Scientist: The surface this antibody Fv covers on a bacterial Sel1 repeat family protein is a patch of helices and loops, mixing charged, polar and hydrophobic side chains.

The target sequence is: MNLQEFKNRLAANNPPQDIPLPLQALWYEAKGDWDQAHHLAQSAGDAAGAWVHAYLHRKEGDLSNAAYWYSRAGKTVSQLPLKAEWEEITQALLQQQS

The starting design is: VH: QVQLQESGPGLVKPSETLSLTCTVSGFSISDNNWHWVRQAPGKGLEWLGVIDTRGITFYNTPFTSRLTISVDTSKNQFSLKLSSVTAADTAVYYCARNRAGSLNHWGQGTLVTVSS VL: EIVLTQSPDFQSVTPKEKVTITCRASQSVDDLLHWYQQKPDQSPKLLIKHASTLASGIPSRFSGSGSGTDFTLTINSLEAEDAATYYCQQSYNQLRTFGQGTKLEIK

This is the structural model for those sequences.
Amino acid sequence: MNLQEFKNRLAANNPPQDIPLPLQALWYEAKGDWDQAHHLAQSAGDAAGAWVHAYLHRKEGDLSNAAYWYSRAGKTVSQLPLKAEWEEITQALLQQQS
Amino acid sequence: QVQLQESGPGLVKPSETLSLTCTVSGFSISDNNWHWVRQAPGKGLEWLGVIDTRGITFYNTPFTSRLTISVDTSKNQFSLKLSSVTAADTAVYYCARNRAGSLNHWGQGTLVTVSS
Amino acid sequence: EIVLTQSPDFQSVTPKEKVTITCRASQSVDDLLHWYQQKPDQSPKLLIKHASTLASGIPSRFSGSGSGTDFTLTINSLEAEDAATYYCQQSYNQLRTFGQGTKLEIK
């Protein structure tokens, strides 16, 4: 699945069931459900989950907590516009699937 | 049901410390970011500060030397202390819950008057 | 500090009219701009989050638009109960700020 196909799935009522929790979190965030996105990212327990978790905290303006989760993901704090970071993370995680 | 309720003295003398508590029900205090906002009579909303899920605080610039926000997890409460108050600190004080960047739950507010 | 400037400060309006309120940020805040309604003697209520997403329970006559520095709140076909003061607020960084407010009154 490429980025455009993932974006097309935002028209559905539920995320693809066969993708990892961090990608499901990004799907829910794009749908406006920050709470479900946060729950799924936190539940993933890996570096991908930490990266999504950091993005979610940056989006809510919790920059101290975001910095913690970027560090857990092995990333520096992003300076991209939030929409651009969402695409960067989604693209990167979709490439890890294949 | 989520409820936030401010409590504390409605009258504070000049130069003393204004102290308020927000009691939270329906959510764990440790899983959210908590804000204080005030509104002087007839004026707009003024953001005071926040405490995040890690206990890190950020204060509006004019208040950095006078403001303390803290959490008591055992009581599911967070609090505001504003030292060295003057009449300019007379306002309705609101506590609020931050979710996804917006303040989506607010207490009903409590008026604090600073007067001799 | 990110300064939010609303326009107008005050507007007297007739029911059923379309009302537009603007909020300009001193720097880009992406879409992290939120709108609140405050009626007399009440707490503020979240109307719109992230520039354009209606909060739960908010009537569809309210809409928001914009990104970056220029944002608009629109009330299509104003109702009498919409008489209130409206505030924009940014969450781009930890130091939140509000606009100065726009008061709407019904003629």

How are the variants judged?

Colleague: Every structure and every effect on binding here is a computer prediction, with nothing measured. Each trial is compared with the template, the best design so far. Antibody residues are marked heavy or light, and the others are the target's. Numbering runs sequentially along each chain.

Scientist: Light D30, in CDR-L1, rests against P81 and hydrogen-bonds to the L82 backbone. What does light D30M do?

Colleague: It underperforms in silico. The variant has no reliable pose, but methionine's side chain is a poor hydrogen-bond partner, so losing the bond to L82 is a plausible cause.

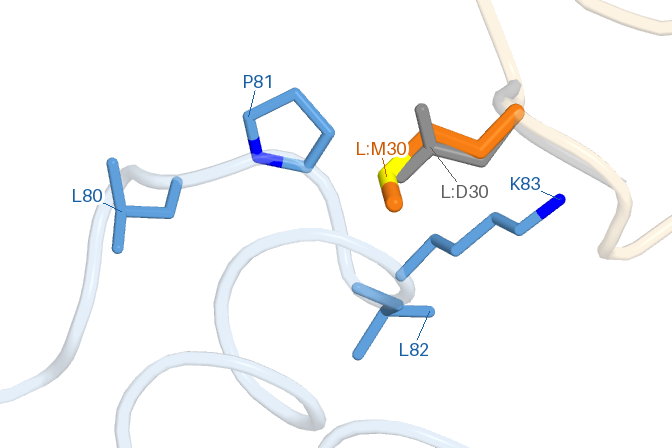
Light D30M, laid onto the template's pose near P81 and L82, with the old side chain gray, the new one orange and target residues blue. The close-ups each come from a single predicted structure, whose polar contacts are dashed; the description keeps to bonds found in a majority of the models.

Scientist: Nearby, light L32 lies against K59 and L82. How does light L32Y fare?

Colleague: Predicted binding is weaker. The tyrosine cannot be placed with confidence, so there are no contacts to explain why.

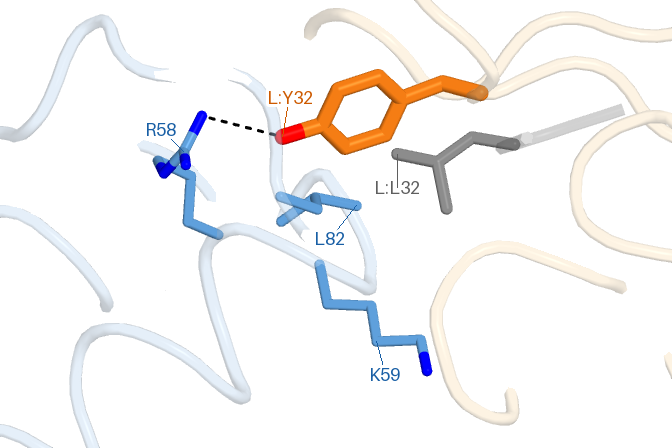
Light L32Y beside R58, K59 and L82.

Scientist: Light R96, in CDR-L3, hydrogen-bonds to the E60 backbone. What about light R96A?

Colleague: The predicted effect is negative. The pose is uncertain, though a methyl group cannot replace arginine as a hydrogen-bond donor, which probably matters.

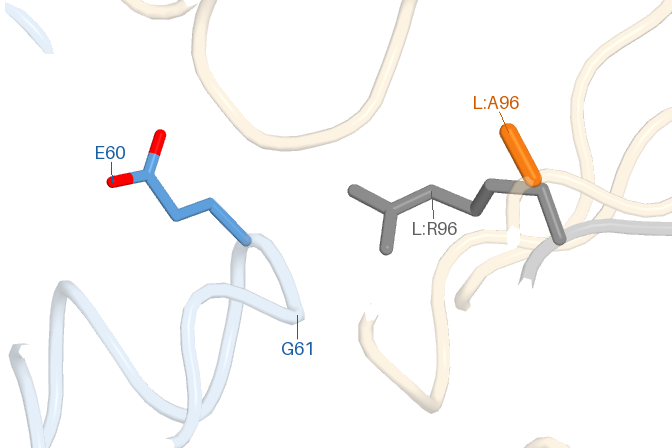
Light R96A near E60 and G61.

Scientist: Heavy R99, in CDR-H3, touches D35 and forms a salt bridge with it. And heavy R99H?

Colleague: It is predicted to bind more weakly, with no dependable pose. Histidine is shorter and mostly uncharged, so it would likely give up the salt bridge.

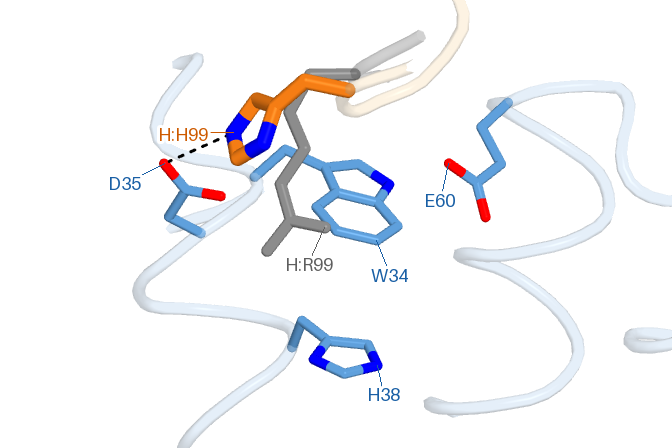
Heavy R99H with W34, D35 and H38.

Scientist: Light D31, in CDR-L1, has no consistent contact with the target. What happens with light D31E?

Colleague: The modelled interface improves, and this becomes the template. Glutamate forms salt bridges with K59 and K83, while light Q94 gains a hydrogen bond to G61, backbone to backbone. The extra methylene apparently brings the same charge within reach of the lysines.

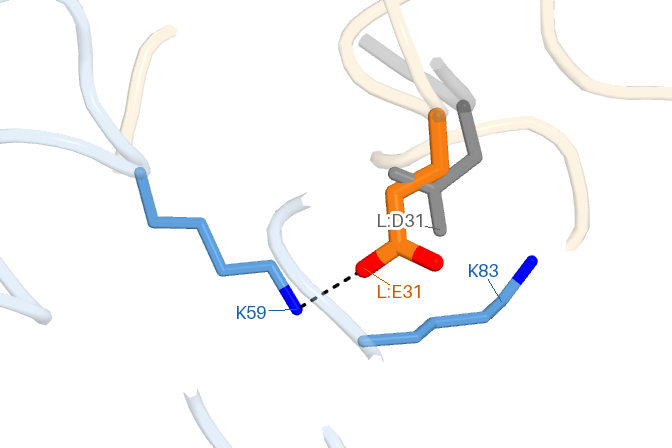
Light D31E with K59 and K83.

Scientist: Heavy D52, in CDR-H2, sits near the like-charged D62, and light L32 contacts K59 and L82. What if heavy D52E and light L32F come together?

Colleague: The pair outperforms the template in silico, and both carry forward. Heavy E52 remains near D62's charge, but now rests against that residue and hydrogen-bonds to the S64 side chain and the L63 and S64 backbones. Light F32 adds contact with R58. Heavy N33, T53 and I56 gain contacts around D62 and S64, while a few others go, including light Q94's bond to G61. Glutamate's reach may help, but neither substitution is tested alone.

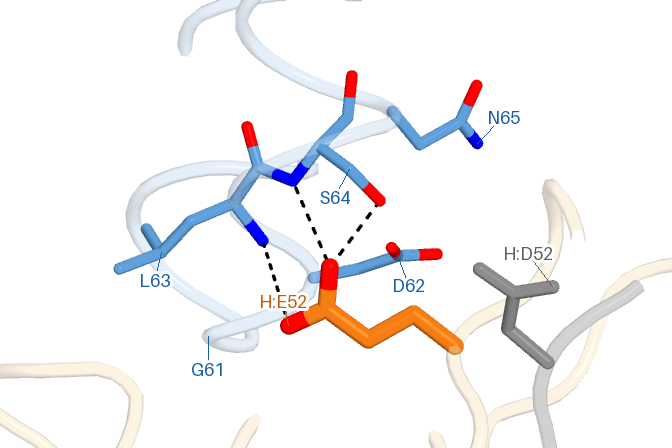
Heavy D52E beside D62, L63 and S64.

Scientist: Heavy T53 now hydrogen-bonds to D62, and heavy R99 lies against W34 while pairing with D35. What comes of heavy T53R with heavy R99K?

Colleague: Predicted binding is far weaker, and no trustworthy pose emerges. Arginine may crowd the threonine's site, or lysine may pair less well with D35; the two effects cannot be separated.

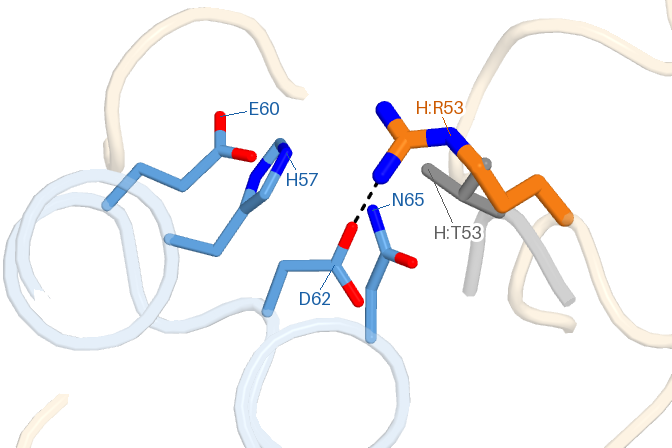
Heavy T53R near E60, D62 and N65.

Scientist: Heavy S102, in CDR-H3, makes no lasting target contact. How about heavy S102G?

Colleague: It is predicted to bind much more tightly and becomes the template. Glycine makes no lasting contact either, and the only gain is heavy E52 touching L63, which hardly explains so large an effect. Perhaps glycine lets the loop adopt a more favorable backbone shape.

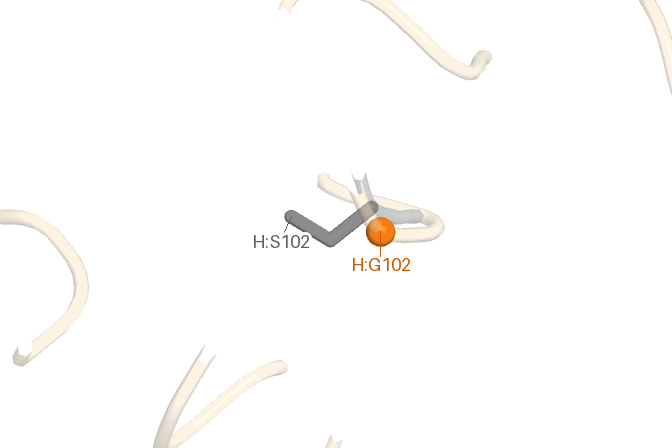
Heavy S102G, with no target residue close enough to draw.

Scientist: Heavy R54, in CDR-H2, lies along N65 and Y68 and hydrogen-bonds to N65. What follows from heavy R54A?

Colleague: The modelled interface deteriorates sharply. Alanine loses those contacts, heavy E52 lets go of L63, and heavy I56 leaves S64. The arginine seems to steady its whole loop against the target.

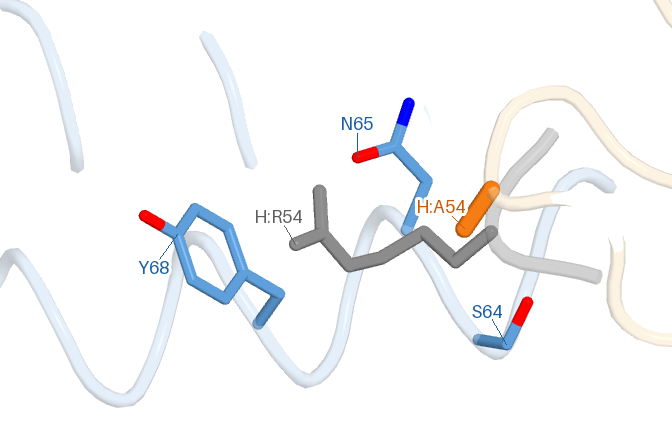
Heavy R54A with S64, N65 and Y68.

Scientist: Heavy N98, in CDR-H3, hydrogen-bonds to the E60 backbone. What does heavy N98R give?

Colleague: Weaker predicted binding. Arginine only grazes E60 and G61, suggesting that it is too long to reproduce asparagine's bond. New contacts from heavy N33 and light R96 evidently do not compensate.

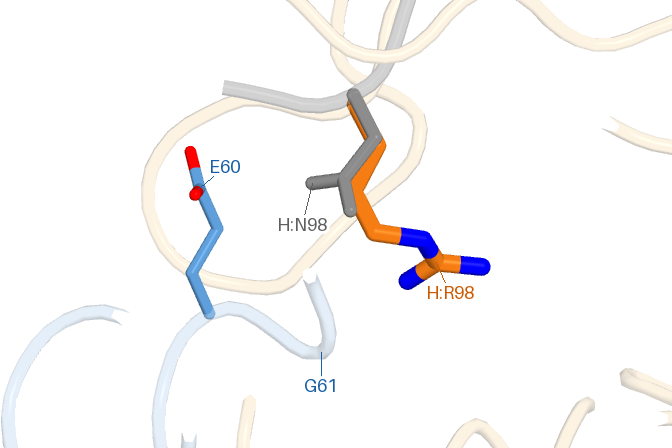
Heavy N98R near E60 and G61.

Scientist: Back at heavy R54, with its contacts to N65 and Y68, what about heavy R54Y?

Colleague: It underperforms by a wide margin in silico. Yet tyrosine still touches both residues and hydrogen-bonds to N65, and only heavy E52's packing against L63 disappears. The contacts leave this largely unexplained; arginine's charge or flexibility may be what counts.

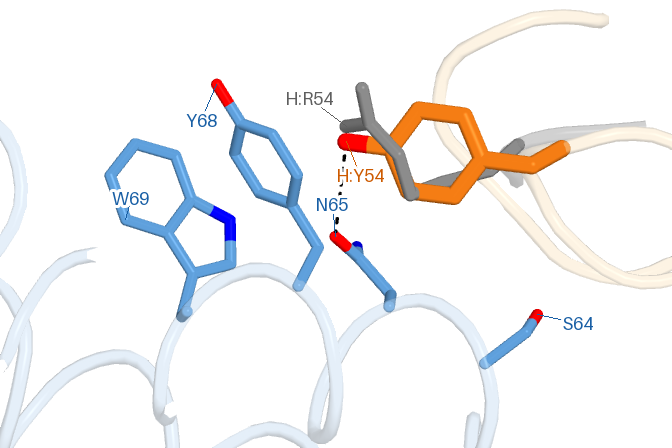
Heavy R54Y beside N65, Y68 and W69.

Scientist: Light F32 contacts R58, K59 and L82. Light H50, in CDR-L2, rests on K59 and hydrogen-bonds to its backbone. How do light F32L and light H50R do together?

Colleague: The predicted effect is strongly negative. Leucine loses R58, while light R50 loses the backbone bond and puts a positive charge beside K59. Light E31's salt bridge also shifts from K83 to K59. Charge repulsion is a reasonable suspect, though this trial does not isolate it.

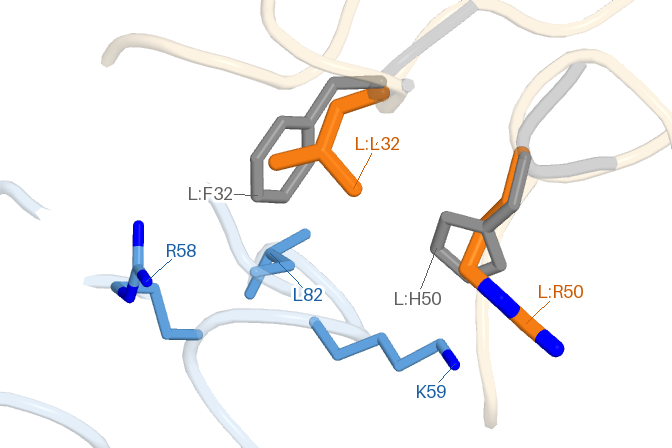
Light F32L and light H50R with R58, K59 and L82.

Scientist: Suppose light F32S replaces that same ring against R58, K59 and L82, along with light L95I, at a CDR-L3 position without stable target contact?

Colleague: Predicted binding is stronger, so both substitutions enter the template. Serine just brushes L82, and isoleucine stays clear of the target. The added contacts are on the heavy chain: heavy T53 meets D62 more closely and hydrogen-bonds to N65, and heavy F58 reaches S64. Light Q94 loses L63. The antibody may settle a little differently, but neither substitution can take the credit alone.

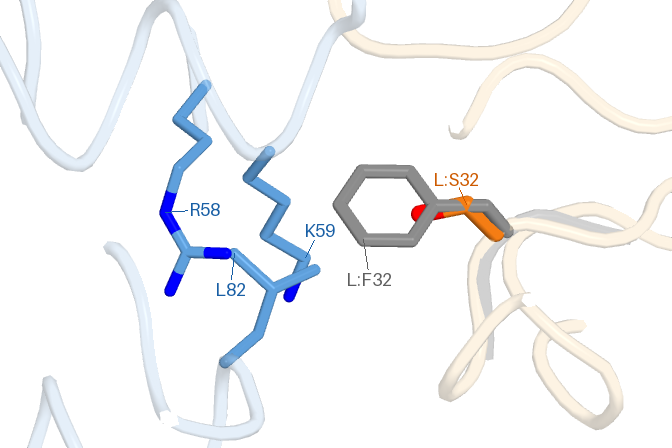
Light F32S near R58, K59 and L82.

Scientist: Heavy A100, in CDR-H3, sits against W34, and its backbone hydrogen-bonds to E60. What is the effect of heavy A100I?

Colleague: The variant is predicted to bind far more weakly. Isoleucine still touches W34, but the backbone bond is gone, although heavy N33 picks up a bond to E60. The branched side chain probably pushes the loop out of position.

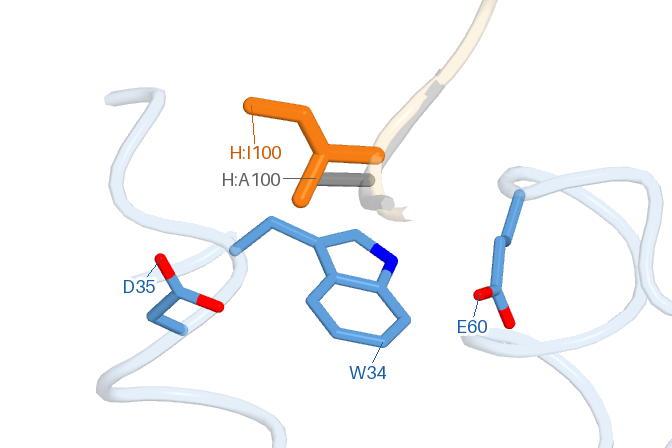
Heavy A100I with W34, D35 and E60.

Scientist: Heavy I56, in CDR-H2, contacts S64, and light S32 skims L82. What about heavy I56L with light S32I?

Colleague: Predicted binding is about the same, and the template stays. Leucine keeps the S64 contact, and light I32 sits more fully against L82. Both positions may tolerate these changes, or their effects may cancel.

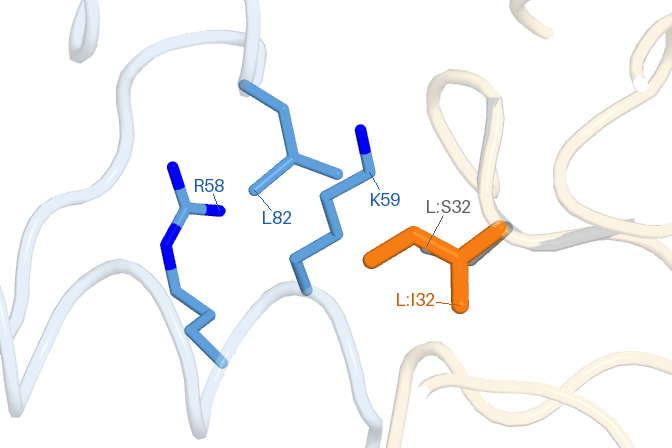
Light S32I beside R58, K59 and L82.

Scientist: Light Y92, in CDR-L3, has only a glancing contact with L63. And light Y92W?

Colleague: The predicted effect is roughly neutral, so it is not kept. Tryptophan brushes R58, L63, Q79, L80 and L82, apparently too lightly to add anything.

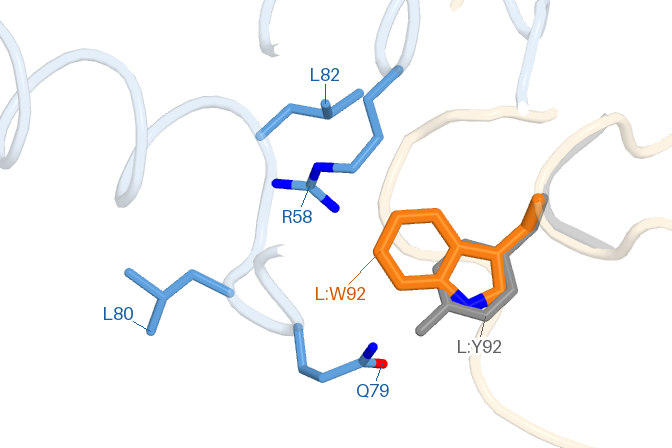
Light Y92W near R58, Q79, L80 and L82.

Scientist: Which design comes out best overall?

Colleague: The one carrying heavy D52E and S102G with light D31E, L32S and L95I, which is predicted to bind far more tightly than the start.

Its sequence is: VH: QVQLQESGPGLVKPSETLSLTCTVSGFSISDNNWHWVRQAPGKGLEWLGVIETRGITFYNTPFTSRLTISVDTSKNQFSLKLSSVTAADTAVYYCARNRAGGLNHWGQGTLVTVSS VL: EIVLTQSPDFQSVTPKEKVTITCRASQSVDESLHWYQQKPDQSPKLLIKHASTLASGIPSRFSGSGSGTDFTLTINSLEAEDAATYYCQQSYNQIRTFGQGTKLEIK

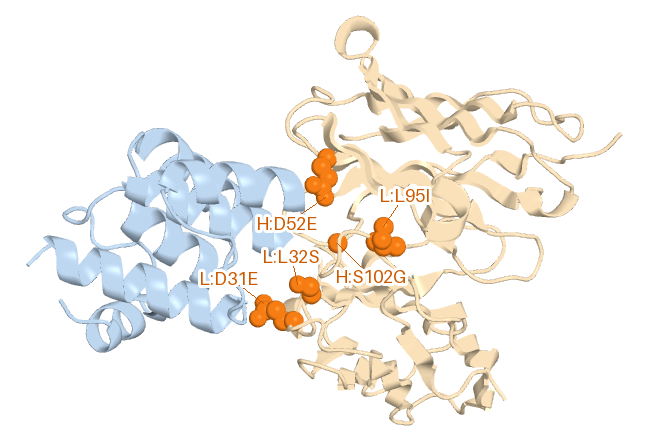
The whole final complex, with the target pale blue, the antibody pale orange and side chains that differ from the start as orange spheres.

Scientist: So what does this target want from a binder?

Colleague: The predictions favor a network of hydrogen bonds along K59 to N65, many to the target's backbone. In CDR-H2, that means glutamate at heavy 52 reaching L63 and S64, a small polar threonine at heavy 53, and arginine at heavy 54 against N65 and Y68. In CDR-H3, they favor asparagine at heavy 98 and a small alanine at heavy 100 beside E60, arginine at heavy 99 for D35, and glycine at heavy 102, away from the contact surface.

On the light chain, they favor aspartate at light 30 for the L82 backbone, glutamate at light 31 to reach K83, histidine at light 50 by K59, and arginine at light 96 for the backbone around E60 and G61. Light 32 does not appear to need a large side chain.

Scientist: And what should a design avoid?

Colleague: The predictions disfavor giving up those backbone bonds or the D35 salt bridge, adding bulk at heavy 98 or 100, tyrosine at light 32, and possibly a positive charge beside K59. They also disfavor replacing heavy R54, even with a tyrosine that makes the same contacts.